Design review of a nanobody against a DUF6894 domain-containing protein

The target, a DUF6894 domain-containing protein from Alphaproteobacteria: MDRFYFDINDGERLTRDEVGNLCQSRKAMRDAAIKVLPDIARDELPDGDRRDFTVKVRDEGGHYLFQATLSLAAEWLDHQDE

The starting nanobody, numbered sequentially along the chain: QVQLQESGGGLVQPGGSLTLSCAASGYTGDPFFSGWFRQAPGKENEGVAAINTDDGDTTYADSVKGRFTISRDNAKDTVYLRMNSLKPEDTAIYYCASGYFDRSRGTLIQYWGQGTQVTVSS

In silico complex, binder last:
Amino acid sequence: MDRFYFDINDGERLTRDEVGNLCQSRKAMRDAAIKVLPDIARDELPDGDRRDFTVKVRDEGGHYLFQATLSLAAEWLDHQDE
Amino acid sequence: QVQLQESGGGLVQPGGSLTLSCAASGYTGDPFFSGWFRQAPGKENEGVAAINTDDGDTTYADSVKGRFTISRDNAKDTVYLRMNSLKPEDTAIYYCASGYFDRSRGTLIQYWGQGTQVTVSS
């Protein structure tokens, strides 16, 4: 098992992970990074018509290994503003 | 406030079996990670077994492969460690750990139980 650090960007703030989490495999690390994105979106939406939620994962040496992004793009189709 | 409580530890003879349980409460959803760790006297924590809660894939330390089995009961939020063919070197405090997204901090946090003693001796 290895320790990975999950830096989270919610479109307004970057939260750098200073504690880290133990993961049993690269697949488990990938799955954790992706799974957290819906949780962030649930807390932040419906605020904003364009939102990007990103998780970047790095090892203990500081090397980034994985990144996942969940994006929202919303628009009115009848040309009446917000 | 996730709380994890281990149970099932005790004294057992070499070659014996035990099953440890870890019940979670105070939850915010399913964990991203569930696993068992152990600390023998004078040694660092070592990972023993882990389960991916999404697909059920398991990982074991080489020292326990073929002897230990991790499983999870999703309906009860409980993780098990079945330990067979126990050896004196398996003597340790066993901890469960589960990883959750902490909304207030905006980060992934691993929570730990208080531990349960397993002693293997004649």
């Amino acid at each position: 098992m290895d320790r990975f650090y999950f830096d989270i960007n919610d479109g307004e703030r970057l939260t750098r992970d200073e504690v880290g989490n133990l993961c049993q495999s690269r697949k488990a690390m990938r799955d954790a990074a992706i799974k957290v994105l819906p949780d962030i979106a649930r807390d932040e939406l419906p605020d904003g018509d364009r939102r990007d939620f990103t998780v970047k994962v790095r090892d203990e040496g500081g090397h980034y290994l994985f990144q996942a992004t969940l994006s929202l793009a919303a628009e009115w189709l009848d040309h009446q503003d917000e | 406030q996730v709380q994890l409580q281990e149970s099932g530890g005790g004294l057992v003879q070499p070659g014996g079996s035990l099953t440890l349980s870890c019940a979670a409460s105070g939850y915010t959803g399913d964990p991203f990670f569930s696993g068992w760790f152990r600390q023998a006297p004078g040694k660092e924590n070592e990972g023993v077994a882990a389960i991916n809660t999404d697909d059920g894939d398991t990982t074991y330390a080489d020292s326990v492969k073929g002897r230990f089995t991790i499983s999870r009961d999703n309906a009860k939020d409980t993780v098990y460690l079945r330990m067979n063919s126990l050896k004196p070197e398996d003597t340790a405090i066993y901890y469960c750990a589960s990883g959750y997204f902490d909304r207030s901090r905006g980060t992934l946090i691993q929570y730990w139980g208080q531990g349960t003693q397993v002693t293997v001796s004649s």

All structures and effects described here come from comparing computed predictions, and none is measured.

Predicted affinity for the target holds level when the binder's Ser104, in CDR3, is changed to Ala. Neither side chain makes a lasting contact with the target, so the hydroxyl appears dispensable. The starting sequence remains the working design, the reference for each candidate until one improves on it.

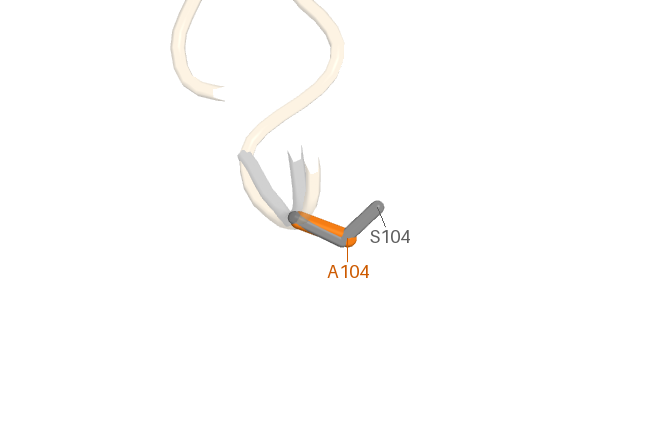
Ser104 to Ala, with the old side chain in gray, the new one in orange and no target residue close enough to appear in blue. Here and below, any dashes link polar atoms that lie close in one sampled model; the text follows the consensus of the predictions, so the two can differ.

Following Leu108 to Thr in CDR3, the complex shows impaired predicted binding. The leucine rests against the target's Phe6 and Val36, bridging a strand and a helix, while its backbone hydrogen-bonds to target Asn21. With threonine the model finds no reliable binding arrangement. A shorter, more polar side chain probably covers this hydrophobic patch poorly, and the leucine stays.

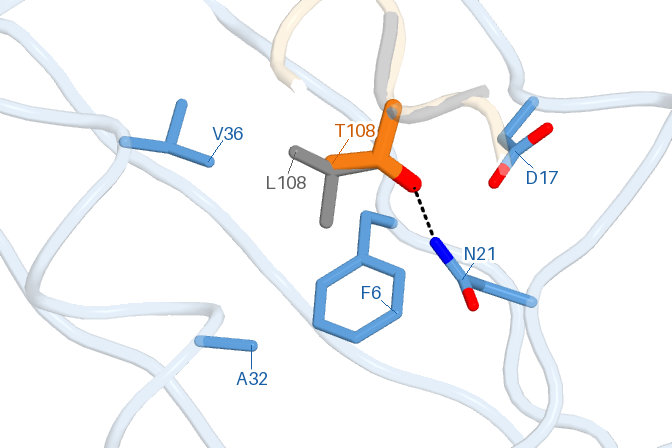
Leu108 to Thr, shown with target Phe6, Asn21, Ala32 and Val36.

Modelled binding after Pro31 to Trp in CDR1 remains comparable. Proline only grazes the target's Lys35, and the much larger tryptophan does no more. Bulk seems to offer little where it finds no surface to cover, and the edit is not kept.

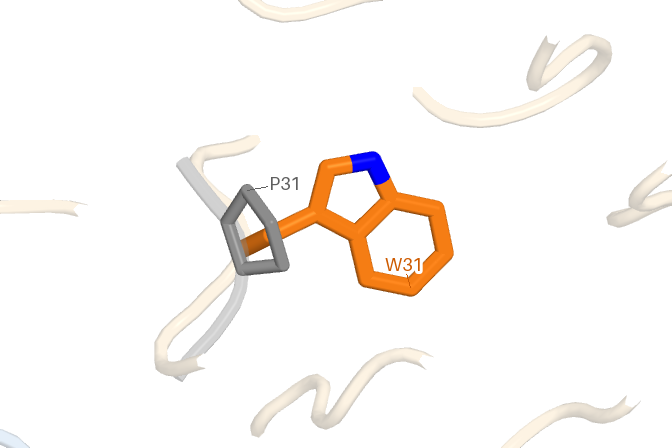
Pro31 to Trp, with no target residue near enough to be drawn.

For Phe33 to Gly in CDR1, the computed verdict on binding is steady. The ring lies against Gln24 in a target loop, whereas glycine has no stable contact. That a whole aromatic side chain can go suggests that it contributes little in this arrangement. The working design retains Phe33.

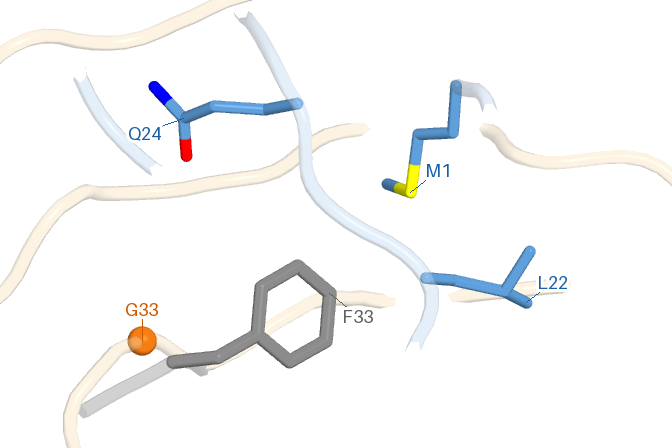
Phe33 to Gly, shown with target Met1, Leu22 and Gln24.

Leu108 to Phe leaves predicted binding flat against the working design. Phenylalanine keeps the contacts with target Phe6 and Val36 and adds target Ala32, but the backbone hydrogen bond to Asn21 disappears. Taken with the threonine result, this suggests that the position needs a sizeable hydrophobic group, either aliphatic or aromatic. Leucine stays.

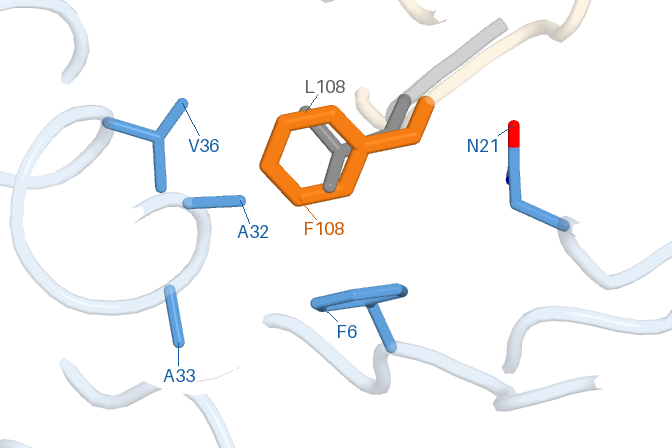
Leu108 to Phe, shown with target Phe6, Asn21, Ala32, Ala33 and Val36.

Expected affinity is maintained with Thr107 to Arg in CDR3. Threonine sits at the fringe of the target's Ile8 and Thr15, and arginine makes firmer contact with Thr15. It forms no salt bridge, so its charge apparently goes unused, and the edit is set aside.

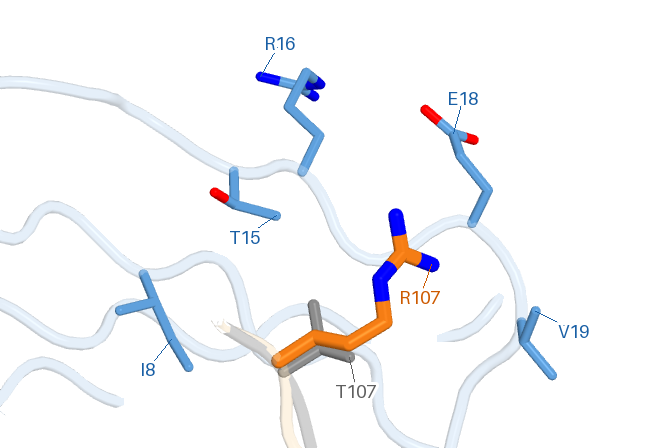
Thr107 to Arg, shown with target Ile8, Thr15, Arg16, Glu18 and Val19.

Following Asp30 to Glu in CDR1, the complex shows unchanged binding in the model. Both acids only brush the target's Lys35. The extra methylene does not turn that proximity into an ion pair, and Asp30 remains.

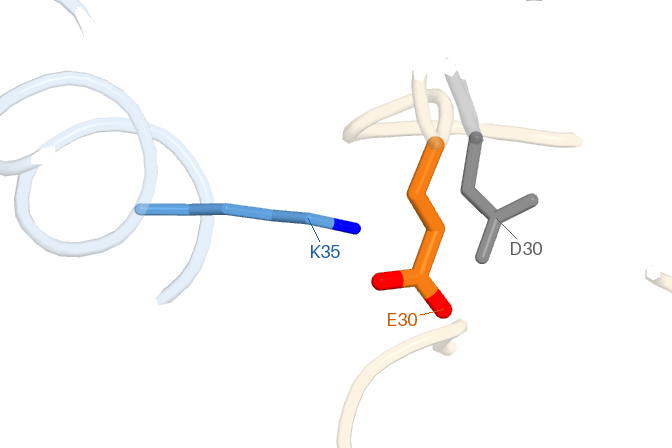
Asp30 to Glu, shown with target Lys35.

Predicted binding after Arg103 to Lys in CDR3 stays comparable. Both residues form a salt bridge with Asp43 on the target's helical face. Lysine also avoids arginine's close approach to the like-charged target Arg42, with no evident benefit. Either cation seems to serve, and the working design keeps arginine.

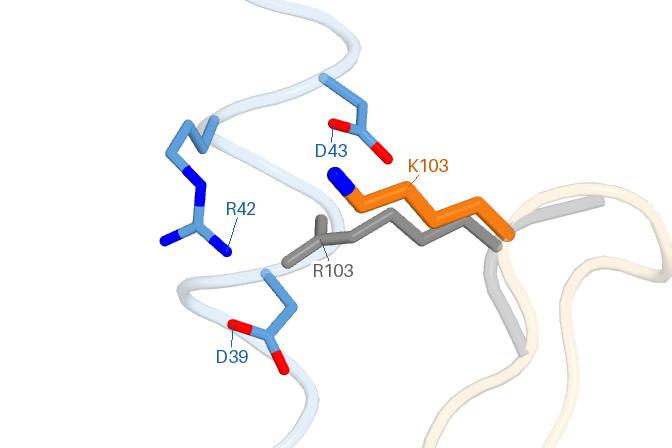
Arg103 to Lys, shown with target Asp39, Arg42 and Asp43.

The computed verdict for Phe101 to Gln in CDR3 is greatly worsened binding. The ring covers the target's Val36, Asp39 and Ile40, and with glutamine no dependable complex is predicted. This design probably leans heavily on that hydrophobic cover, which a flexible amide replaces poorly. The edit is dropped.

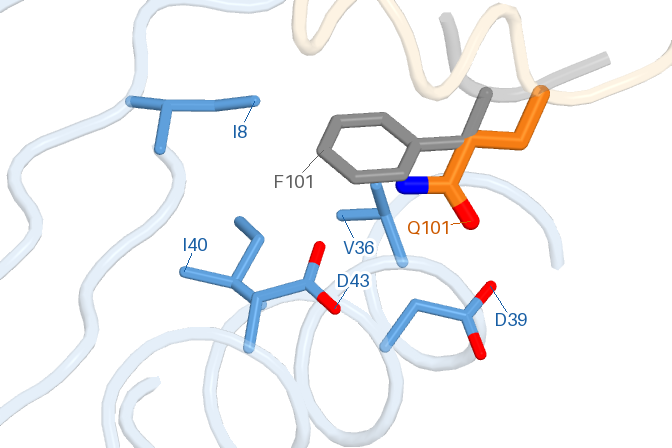
Phe101 to Gln, shown with target Ile8, Val36, Asp39, Ile40 and Asp43.

Gly99 to Ile in CDR3 sends predicted binding sharply up. Glycine makes no lasting contact, while isoleucine settles against Asn21 on a target strand. The surroundings shift too. The binder's Phe33 moves from target Gln24 to target Asp31, and Gln24 now meets the framework, touching Phe37 and hydrogen-bonding to the backbone of Ala49. The binder's Asp55 also no longer crowds the like-charged Asp31. The branched side chain may fill a gap and stiffen the base of CDR3, seating the whole binder better. This candidate becomes the working design.

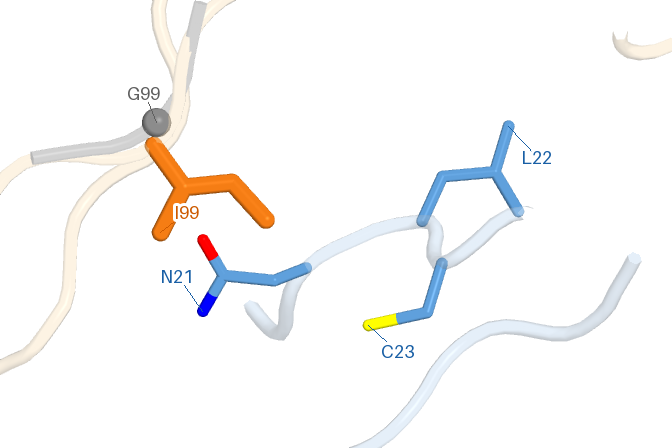
Gly99 to Ile, shown with target Asn21, Leu22 and Cys23.

Predicted affinity increases with Phe32 to Tyr in CDR1. Phenylalanine lies against the target's Lys35 and Val36, with a backbone hydrogen bond to Lys35. Tyrosine lacks that bond here but keeps the side-chain contacts, touches target Ala32 and hydrogen-bonds to target Asp39. The likely benefit is a hydroxyl that reaches an acid while the ring still covers the helix. Tyr32 joins Ile99 in the working design.

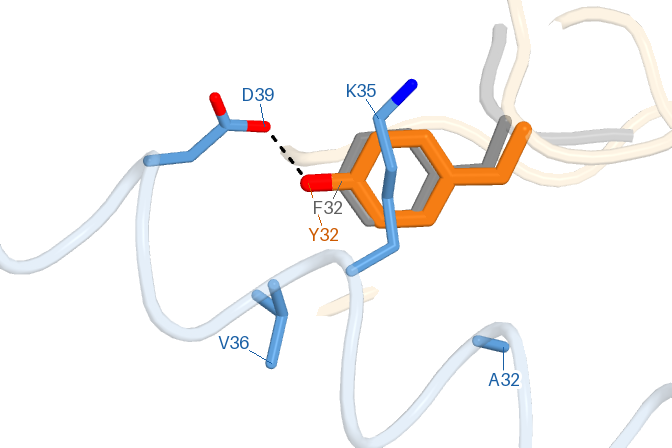
Phe32 to Tyr, shown with target Ala32, Lys35, Val36 and Asp39.

Following Phe101 to Gln in this updated design, the complex shows essentially unchanged predicted binding. Glutamine keeps contact with target Val36 and Asp39, gives up Ile40 and gains a hydrogen bond to Asp43. The same edit was very costly before Ile99 and Tyr32 were present. Together they may hold the complex well enough for a polar contact to stand in for some hydrophobic cover, though neither can be credited alone. Phe101 stays.

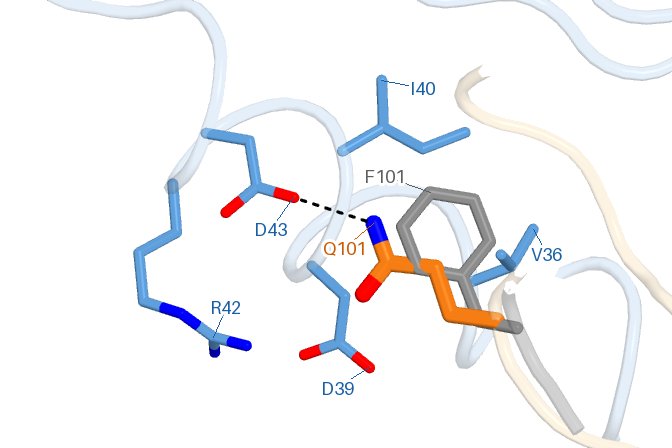
Phe101 to Gln in the design carrying Ile99 and Tyr32, shown with target Val36, Asp39, Ile40, Arg42 and Asp43.

Modelled binding after Asp54 to Asn in CDR2 deteriorates severely. Aspartate forms a salt bridge with the target's Lys35, and asparagine still touches the lysine but cannot pair with its charge. The binder's Asp55 also ends up near target Asp31 again. Since the two side chains are almost the same size, the lost charge is the most plausible cause. Asp54 is retained.

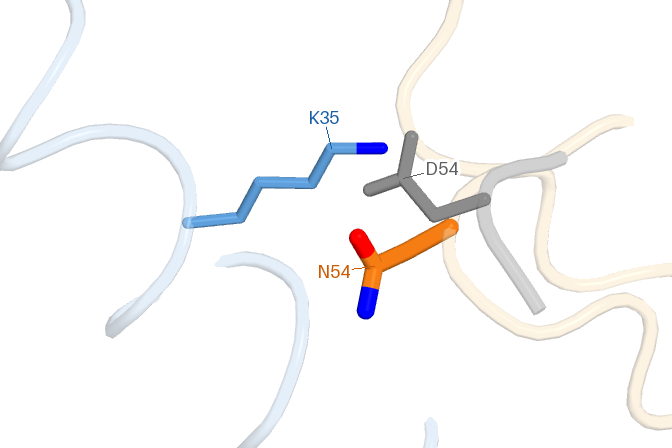
Asp54 to Asn, shown with target Lys35.

For Asp30 to Lys, the verdict on predicted binding is steady. Neither residue holds a contact with the target in this design. With both a longer acid and a reversed charge tolerated, this CDR1 position appears to lie outside the functional interface. The edit is not adopted.

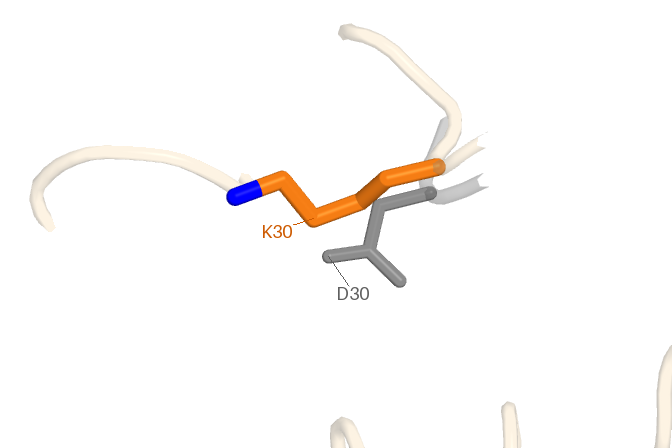
Asp30 to Lys, with no target residue within drawing range.

Tyr32 to Met takes computed binding down relative to the working design. Methionine touches the same target Ala32, Lys35 and Val36 but loses the hydrogen bond to Asp39. Phenylalanine also lacks that bond and also trails tyrosine, which supports the inference that the hydroxyl matters. Tyr32 stays.

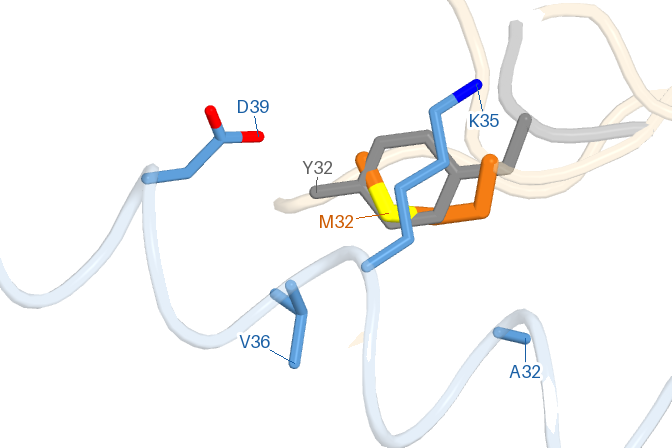
Tyr32 to Met, shown with target Ala32, Lys35, Val36 and Asp39.

Expected affinity decreases with Phe101 to Ile. Isoleucine contacts the same target Val36, Asp39 and Ile40, so its immediate partners do not explain the drop, although the binder's Ile99 loses its contact with target Asn21. Because glutamine is tolerated in this design, hydrophobicity alone cannot be the requirement. Branching close to the backbone may sit badly in the loop. Phenylalanine is kept.

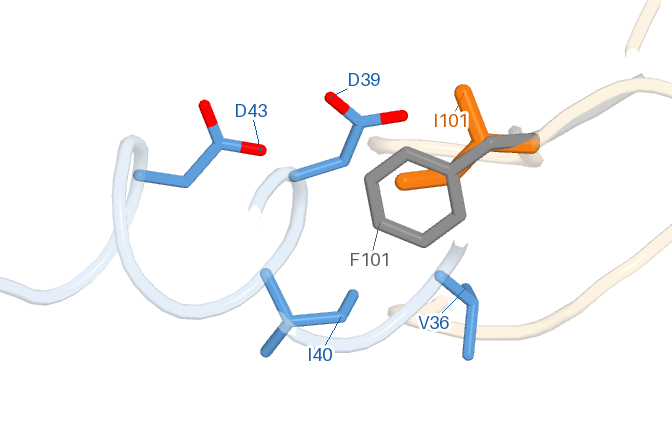
Phe101 to Ile, shown with target Val36, Asp39, Ile40 and Asp43.

Following Phe33 to Trp, the complex shows weaker predicted binding. Phenylalanine now rests on the target's Ala28 and Asp31, and tryptophan keeps only Ala28. The larger ring may fit poorly against the helix. Glycine was tolerated before this residue changed partners, so the evidence argues against added bulk more than it establishes a need for phenylalanine. The edit is discarded.

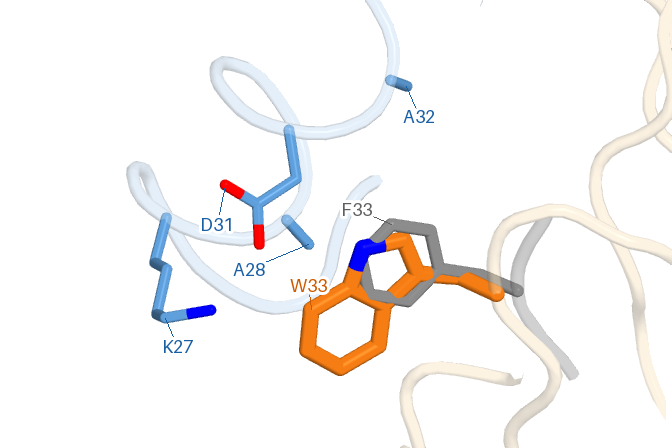
Phe33 to Trp, shown with target Lys27, Ala28, Asp31 and Ala32.

Predicted binding after Gly106 to Leu in CDR3 improves. Glycine only skims the target's Ile8. Leucine nestles among target Ile8, Asp10, Arg13, Thr15 and Ile40, and its backbone hydrogen-bonds to Thr15. Nearby, the backbones of the binder's Ser104 and Leu108 gain hydrogen bonds to target Arg13 and Asn21, respectively. The side chain appears to fill a vacant hollow between strands and helix, drawing the loop against the target. Leu106 enters the working design.

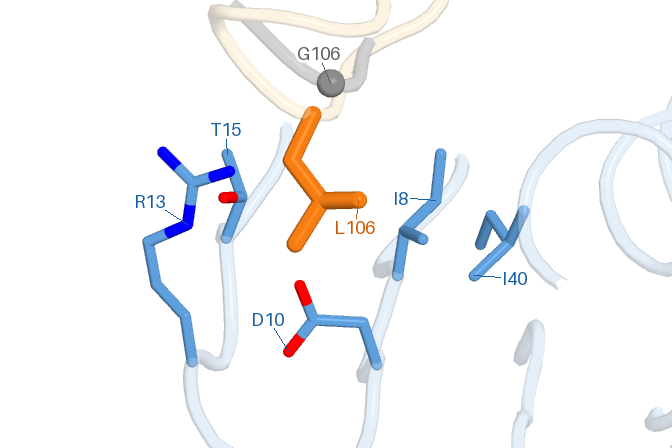
Gly106 to Leu, shown with target Ile8, Asp10, Arg13, Thr15 and Ile40.

With Ser104 to Ala in this design, the computed verdict on binding is steady. The position now hydrogen-bonds to the target's Arg13, but through its backbone, which alanine offers equally well. Serine remains.

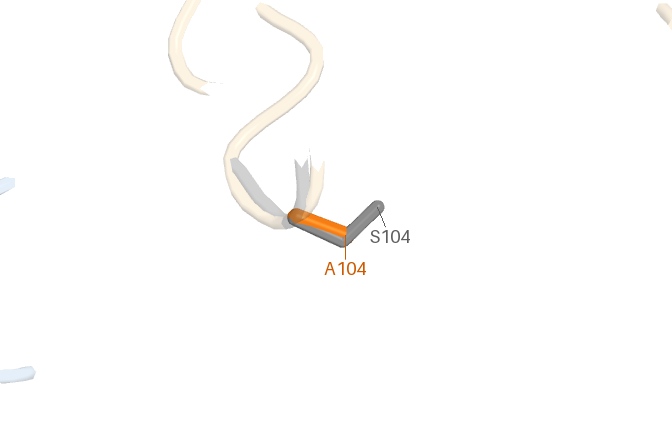
Ser104 to Ala in the design carrying Leu106, with no target residue close enough to be drawn.

The best design overall carries Gly99 to Ile, Phe32 to Tyr and Gly106 to Leu. It is predicted to bind far better than the starting nanobody, and its interface is modelled with confidence.

Its sequence is: QVQLQESGGGLVQPGGSLTLSCAASGYTGDPYFSGWFRQAPGKENEGVAAINTDDGDTTYADSVKGRFTISRDNAKDTVYLRMNSLKPEDTAIYYCASIYFDRSRLTLIQYWGQGTQVTVSS

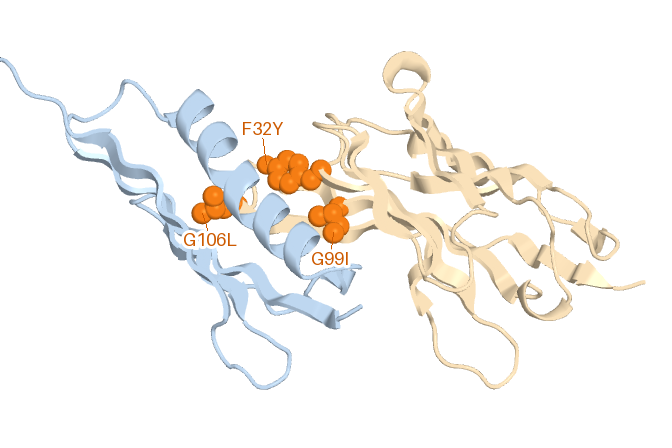
The whole final complex, with the target in pale blue, the binder in pale orange and the side chains that differ from the start as orange spheres.

For this target, the predictions favor a CDR3 that lays hydrophobic side chains across the strands and the adjoining helical face. On the binder, that means isoleucine at 99 against target Asn21, leucine at 106 beside target Ile8 and Ile40, and leucine or phenylalanine at 108 over target Phe6 and Val36. Phenylalanine is the safest choice at 101, since glutamine is tolerated only in the improved design and isoleucine costs predicted affinity. The binder's Phe37, Gln110 and Trp112 also meet target Leu22, though their importance is untested.

Along the helical face, the predictions favor matched polar partners: the binder's Tyr32 for target Asp39, and arginine or lysine at 103 for target Asp43. They also strongly favor Asp54 beside target Lys35, although the final model shows that contact without a salt bridge. The edits to avoid are neutralizing Asp54, putting a small polar residue at 108, enlarging Phe33 and giving up the tyrosine at 32. The substitutions tried at binder positions 30, 31, 104 and 107 make little predicted difference. The clearest gains come from replacing CDR3 glycines that face unused target surface and from adding a hydroxyl within reach of a target acid.